Engineer: The target is a CooT family nickel-binding protein: MCEFKVFSRRGEKEQEVAEDIVYAKASDKYVILRDILGLAIKIPGAVIDEVDVGSEILKLSASPIILKLNKFLKTCDRCKADRVYSDELEALWNEVKASGDEAVRELWKKYGRRKG

The starting antibody Fv, numbered sequentially along each chain, is: VH: DVQLQESGPSLVKPSQTLSLTCSVTGDSTKLYALSWIRKFPGNRLEYMGYVTVSGNNDYNPSLKSRISITRDTSKNQYYLDLNSVTTEDTATYYCANHKFEYWGQGTLVTVSA VL: DIVLTQSPATLSVTPGNSVSLSCRASQSVNKYLHWYQQKSHESPRLLIKAASTLNSGIPSRFSGSGSGTDFTLSINSVETEDFGMYFCQQTEESLPTFGGGTKLEIK

In silico complex, binder last:
Amino acid sequence: MCEFKVFSRRGEKEQEVAEDIVYAKASDKYVILRDILGLAIKIPGAVIDEVDVGSEILKLSASPIILKLNKFLKTCDRCKADRVYSDELEALWNEVKASGDEAVRELWKKYGRRKG
Amino acid sequence: DVQLQESGPSLVKPSQTLSLTCSVTGDSTKLYALSWIRKFPGNRLEYMGYVTVSGNNDYNPSLKSRISITRDTSKNQYYLDLNSVTTEDTATYYCANHKFEYWGQGTLVTVSA
Amino acid sequence: DIVLTQSPATLSVTPGNSVSLSCRASQSVNKYLHWYQQKSHESPRLLIKAASTLNSGIPSRFSGSGSGTDFTLSINSVETEDFGMYFCQQTEESLPTFGGGTKLEIK
């Protein structure tokens, strides 16, 4: 049975967050990792970037914007399923945009005088 | 081999914060997450929550409003803070790796006026 | 929350006899049911993983069976060192829960 080492990247840092993982599921709030005993670790705001069976490596990327985006997309799916427009859609999208705008502003504030 | 040891006060007054430390020694590469578990009088075990080496945590919903599990990787120490305790929080507190293969010896904390 | 009900609460046995301990889950936990032993003034000790897999270093007189909601820990030819508490634990859901325990005592 393949037992994966799991790494999570947040910004420039990559850390091993789990070992002996045999199950991974992405959800709208987190990635759930389970070992052979079924014990779970939740990594919030993460997506699965890479599954390498040959090296038994699983890579995640984690960011706060991913949580906001997943909530927005889930609400879109619910509207499609119910065939009813949800008034919260614009607010959810504005939260995603605000998170992106904040990231751009912070990078400009920190590095805006140094253009490559 | 990983060794885990709980430390902290054995007596806490109601409404105060119960604060415990789990010190980790030995091969820390086998520790990816640290869990806290408590055993009440009468032998009931309750899982409290975990924190990973990277700082992610999840808590028992019944405790979520008053629990904090944190760590200091430079000291190989993990911490449990339980706010606003009552006599119902009297228990033996254990730290364990997330696979429950390595446990501390347990520390009895009594909450009493 | 998944509730685990262990029975009996107390089991008295003469060394050399065999016993079976029951754990029943309130909903299916598949095979993600584990068994622990805890002696007085000691920490829990993992015995059986995933319903039936013997943990390393555990004597072969211990065995586990079951899946879904009904699980059994069996101790073949009980030894004096086996007396103490036994707990089941489920990890099917992200919040582990434990059973109330069975006390195994000398008859």

Analyst: All structures and binding effects here come from computation rather than measurement.

Engineer: If heavy Y32→V goes into the binder, is the complex more or less stable?

Analyst: About equally stable, by prediction. In CDR-H1, the tyrosine hydrogen-bonds to target E16 and E19 and rests against both and A18. Valine only touches E19, which suggests those hydrogen bonds add little net benefit. The starting design remains the template.

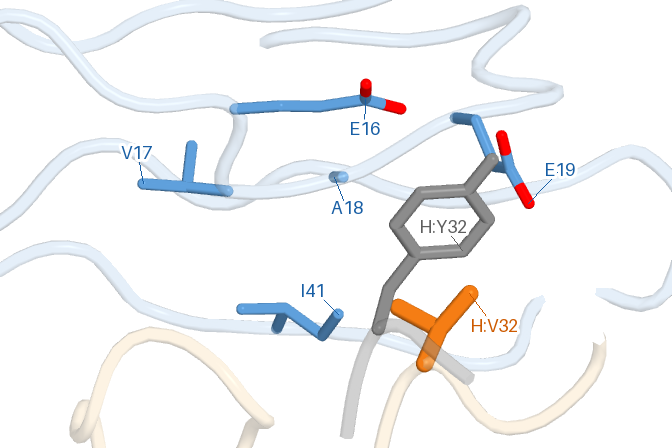
Heavy Y32→V beside target E16 through E19 and I41, with the old side chain gray, the new one orange and target residues blue. Throughout, dashed lines are the polar contacts of just the one model drawn; only those that persist from model to model count as bonds in the text.

Engineer: Is heavy Y32→G + heavy Y50→E a gain-of-affinity pair?

Analyst: No, it reduces predicted affinity. Both rings go, including heavy Y50 in CDR-H2, which lies against target I41 and hydrogen-bonds to the K42 backbone. This variant cannot be placed reliably on the target, so its contacts are unknown and neither change can be singled out.

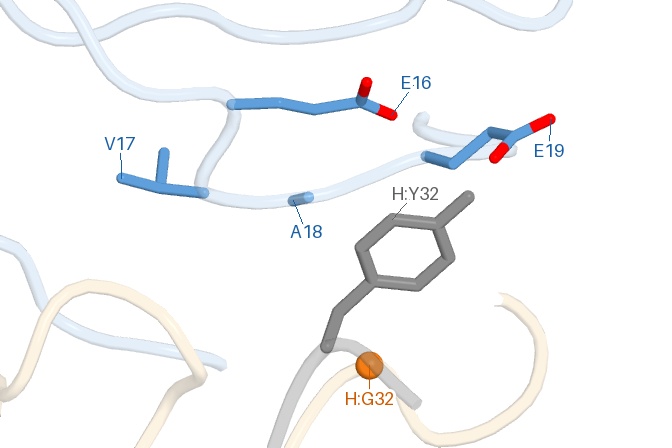
Heavy Y32→G, overlaid on the template's pose, near target E16 through E19.

Engineer: Would heavy H98→L + light H34→L bind more weakly than the template, or more strongly?

Analyst: More weakly, the prediction says. Heavy H98 in CDR-H3 hydrogen-bonds to the backbone of target A40 and touches I41, while light H34 in CDR-L1 touches target L37 and bonds to its backbone. Leucine side chains cannot form such bonds, which may matter, but the variant's position is too uncertain to tell.

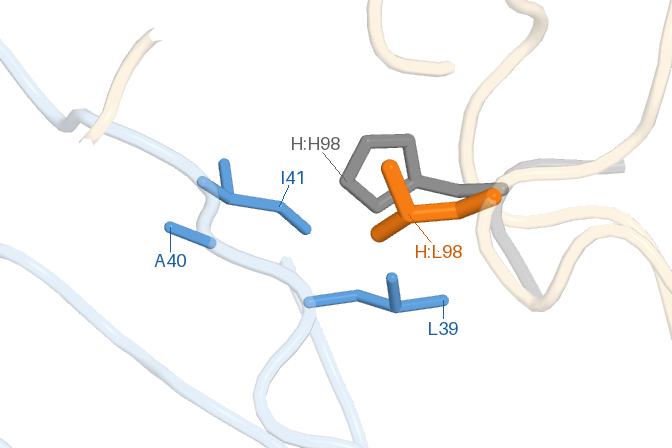
Heavy H98→L near target L39, A40 and I41.

Engineer: Is binding enhanced by heavy S54→Q?

Analyst: Yes, predicted binding is greatly enhanced. Serine at this CDR-H2 position only touches target Q15. Glutamine hydrogen-bonds to both the side chain and backbone of target S8, lies against R10 and V17, and bonds to R10 through its own backbone. Its longer reach and its amide, both donor and acceptor, probably explain the gain.

Elsewhere, heavy K30 gains a salt bridge to target E19 and heavy N56 a hydrogen bond to target R10, while heavy Y50 leaves target I41. This variant becomes the template.

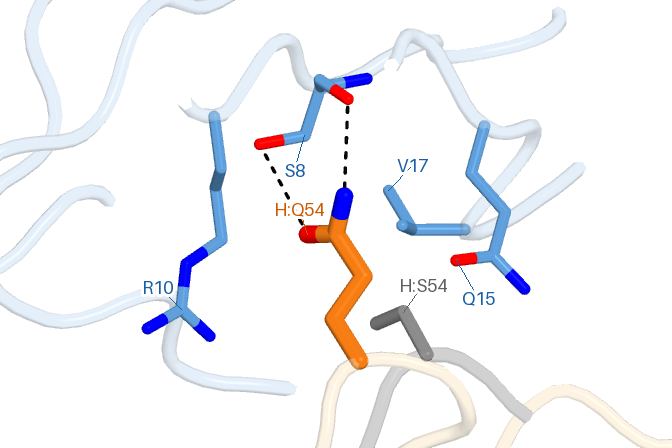
Heavy S54→Q among target S8, R10, Q15 and V17.

Engineer: What's the likely effect of heavy K30→R + heavy N56→D + light Y32→F?

Analyst: A predicted gain in binding. Heavy D56 turns the hydrogen bond with target R10 into a salt bridge and still touches P44. Heavy R30 keeps the bridge to target E19, without lysine's packing there or its closeness to the positive target K5. Light F32 covers target L37 and G38 as tyrosine did. Better charge matching is a plausible cause, though no change is isolated. All three enter the template.

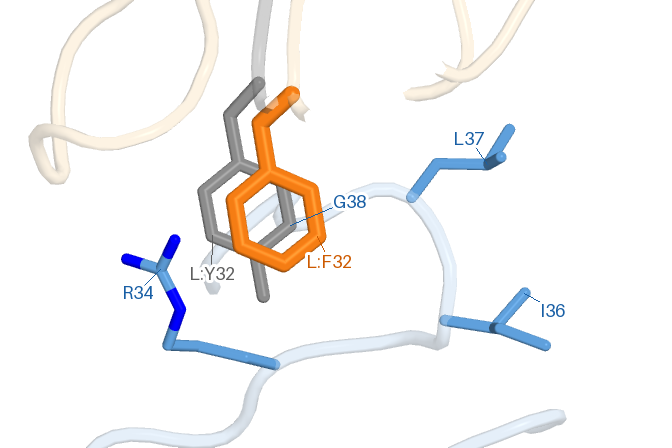
Light Y32→F beside target R34, I36, L37 and G38.

Engineer: Does light E92→D make this a weaker binder?

Analyst: Not weaker, just about equivalent in the predictions. Either acid at this CDR-L3 position holds target R34 through a salt bridge and a hydrogen bond from its own backbone. Light H34 loses its contacts with target L37 at no evident net cost. The template keeps glutamate.

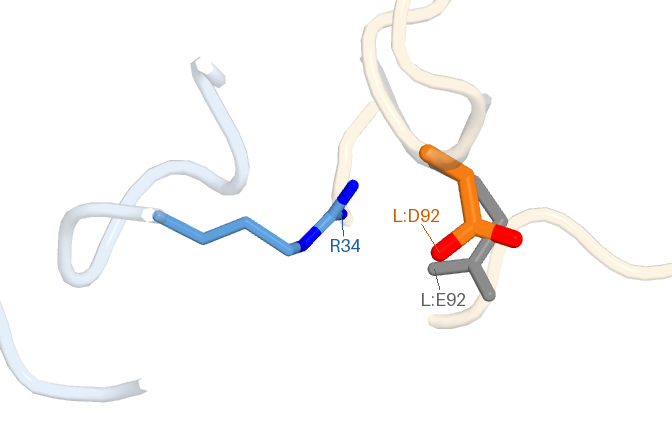
Light E92→D next to target R34.

Engineer: With heavy N57→S + light E92→D, would the complex be more or less stable?

Analyst: Computed stability is about the same. Neither residue at heavy 57 engages the target consistently. Light D92 keeps its backbone hydrogen bond to target R34 but here lacks the salt bridge, hinting that the bridge contributes little. Neither change is kept.

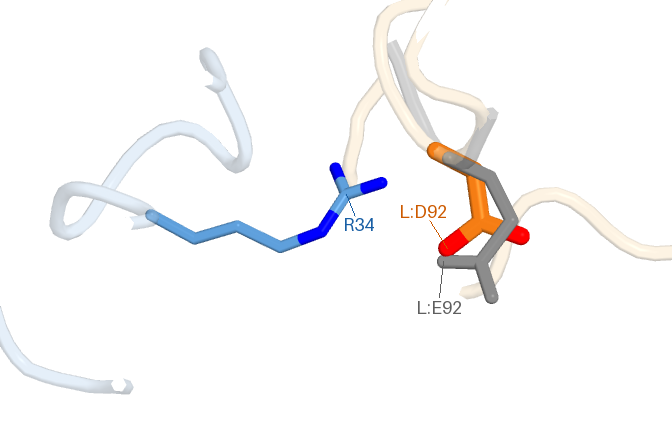
Light E92→D in the paired variant, with target R34.

Engineer: Does heavy R30→N + heavy D58→M + heavy F100→L gain affinity?

Analyst: No, modelled affinity falls. Heavy N30 still touches target E19 but cannot form the salt bridge. Heavy M58 gives up the bridge to target K42, and heavy L100 loses the ring's contact with target L39. Light H34 also leaves target L37. Removing two charge pairs and a hydrophobic contact could account for the drop, in unknown shares.

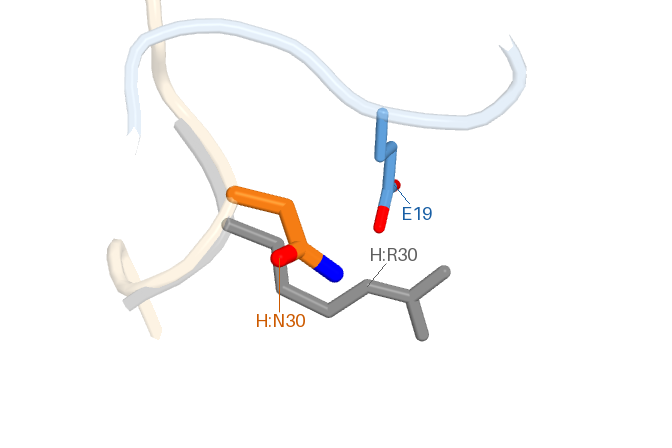
Heavy R30→N beside target E19.

Engineer: Would heavy Y50→T + light F32→H be weaker or stronger than the template?

Analyst: It is expected to be weaker. Threonine loses the tyrosine's hydrogen bond to the target K42 backbone, and the more polar histidine touches target G38 but no longer L37. Heavy F100 also parts from target L39, and light H34 from target L37. Poorer coverage of these leucines may contribute.

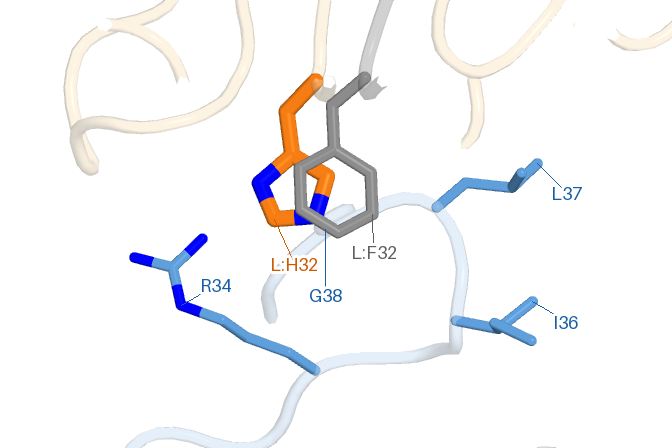
Light F32→H near target R34, I36, L37 and G38.

Engineer: Does heavy D56→E enhance binding?

Analyst: No, predicted binding is diminished. Both acids form a salt bridge with target R10 and touch P44, and heavy Y50 even regains target I41. The contacts don't explain the loss.

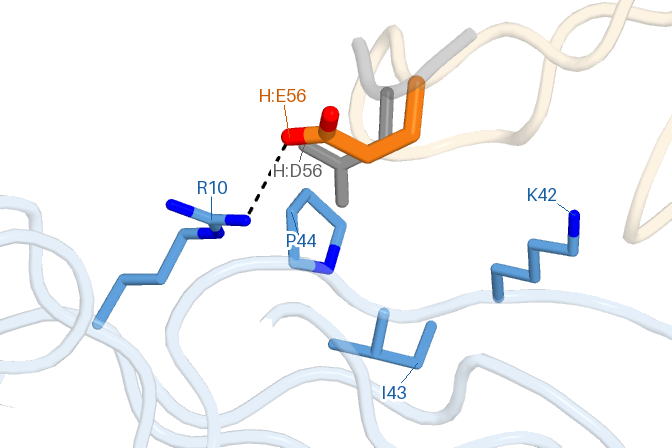
Heavy D56→E with target R10, K42, I43 and P44.

Engineer: What is heavy Y50→E likely to do by itself?

Analyst: The prediction is a loss in binding. Tyrosine's hydrogen bond to the target K42 backbone disappears, and glutamate only grazes I41 and K42. Light H34 and T91 lose their bonds to the target L37 backbone, although light A50 picks up contact with that leucine. Like threonine, glutamate seems unable to replace a hydroxyl held out on a rigid ring.

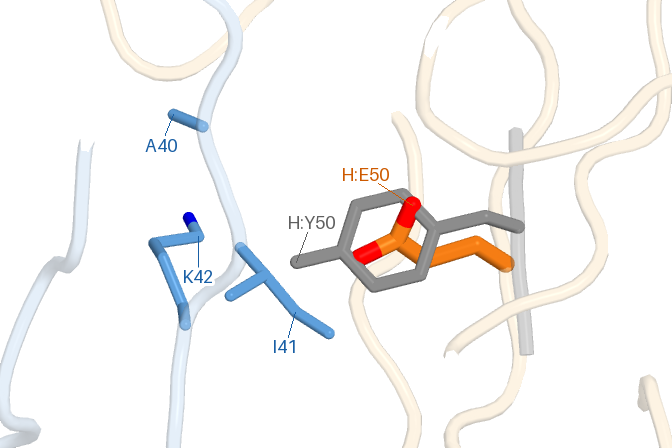
Heavy Y50→E beside target A40, I41 and K42.

Engineer: Can you tell me whether heavy V53→S + heavy K99→R + light T91→S weakens the binder?

Analyst: It is predicted to be roughly equivalent. Heavy S53 trades valine's packing against target Q15 and V17 for hydrogen bonds to Q15. Heavy R99 keeps lysine's bridge to target D20 and contact with L39, adding a bridge to D35, contact with L37 and a bond to the E19 backbone. Light S91 preserves threonine's contacts, while heavy F100 loses target L39. New polar bonds may simply offset lost packing. The template stays as it is.

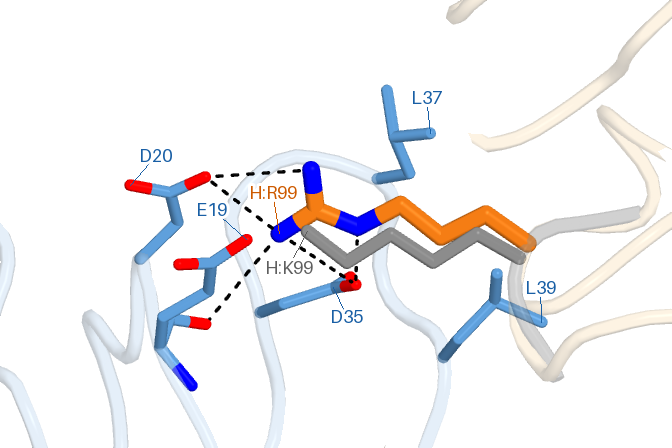
Heavy K99→R among target E19, D20, D35, L37 and L39.

Engineer: If heavy A33→V + light P96→L goes in, is the complex more or less stable?

Analyst: More stable, as modelled. In CDR-H1, alanine only brushes target I41, whereas valine sits against it. In CDR-L3, proline has no lasting contact, whereas leucine reaches target L39, which heavy H98 now touches too. Fuller burial of these hydrophobic side chains is the likely reason. The credit belongs to the pair, and both join the template.

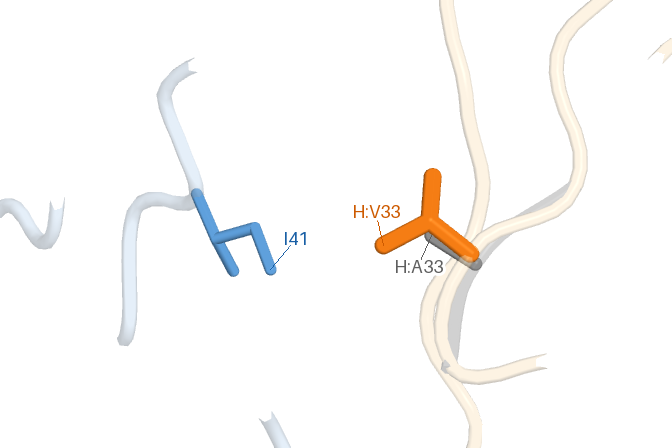
Heavy A33→V next to target I41.

Engineer: Is heavy R30→K a gain-of-affinity change?

Analyst: No, predicted affinity is essentially unchanged. Lysine keeps the salt bridge to target E19 and adds packing there, while heavy Y32 loses its hydrogen bond to that glutamate. Either positive residue appears to serve, and the template retains arginine.

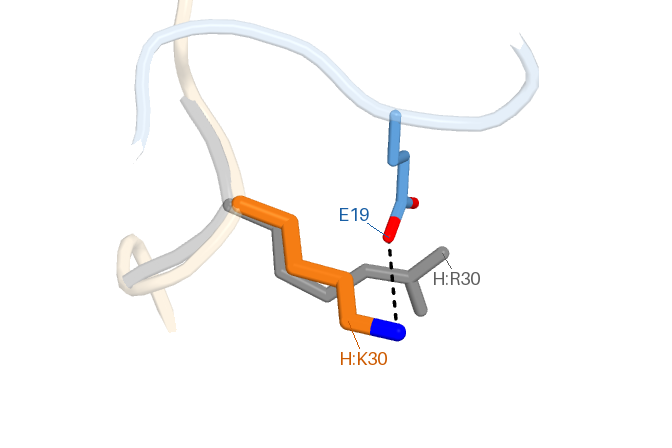
Heavy R30→K beside target E19.

Engineer: Would heavy Y32→R + light L96→P bind more weakly or more strongly than the template?

Analyst: Far more weakly, by prediction. Heavy R32 forms a salt bridge with target E16, bonds to its backbone and still touches V17, but gives up tyrosine's contacts with A18 and E19. Light P96 loses target L39. The bridges from heavy R30 to target E19 and heavy K99 to target D35 also vanish. Since valine is tolerated at heavy 32 in the starting design, ring loss alone seems an incomplete explanation. The added charge, the missing leucine or both may be responsible.

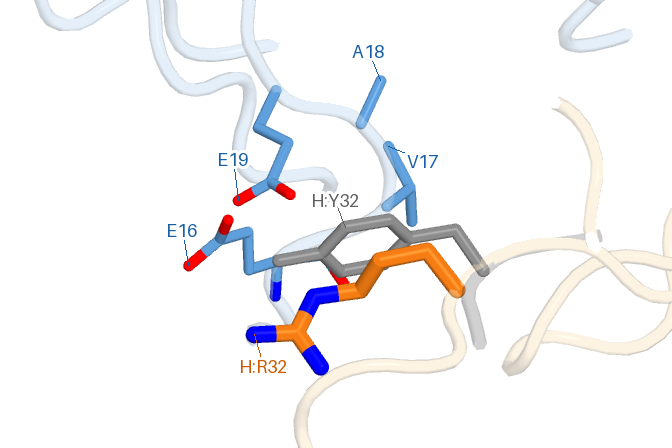
Heavy Y32→R beside target E16, V17, A18 and E19.

Engineer: Which design is best overall?

Analyst: The template carrying heavy K30→R + heavy A33→V + heavy S54→Q + heavy N56→D + light Y32→F + light P96→L. It is predicted to bind far better than the start, with a confidently modelled interface.

Its sequence is: VH: DVQLQESGPSLVKPSQTLSLTCSVTGDSTRLYVLSWIRKFPGNRLEYMGYVTVQGDNDYNPSLKSRISITRDTSKNQYYLDLNSVTTEDTATYYCANHKFEYWGQGTLVTVSA VL: DIVLTQSPATLSVTPGNSVSLSCRASQSVNKFLHWYQQKSHESPRLLIKAASTLNSGIPSRFSGSGSGTDFTLSINSVETEDFGMYFCQQTEESLLTFGGGTKLEIK

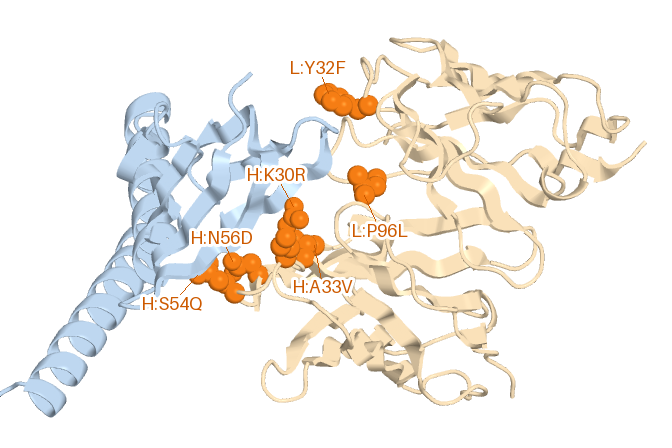
The whole final complex, with the target pale blue, the binder pale orange and side chains that differ from the start as orange spheres.

Engineer: What does this target want from a binder?

Analyst: The predictions favor glutamine at heavy 54, reaching target S8, R10 and V17, as the clearest single gain. They also favor hydrophobic cover for target L37, L39 and I41, supplied by light F32, light L96, heavy F100 and heavy V33, though that evidence comes from combined changes. Heavy 50 does best as tyrosine, bonded to the target K42 backbone.

Around these, the favored design matches charges: aspartate at heavy 56 for target R10, aspartate at heavy 58 for target K42, and lysine or arginine at heavy 30 and 99 for target E19 and D20, respectively. Light 92 accepts either acid.

The predictions argue against glutamate at heavy 50 or 56, against replacing heavy H98 and light H34 together with leucine, and especially against arginine at heavy 32 combined with proline at light 96. They show no advantage in adding polar contacts while giving up hydrophobic packing.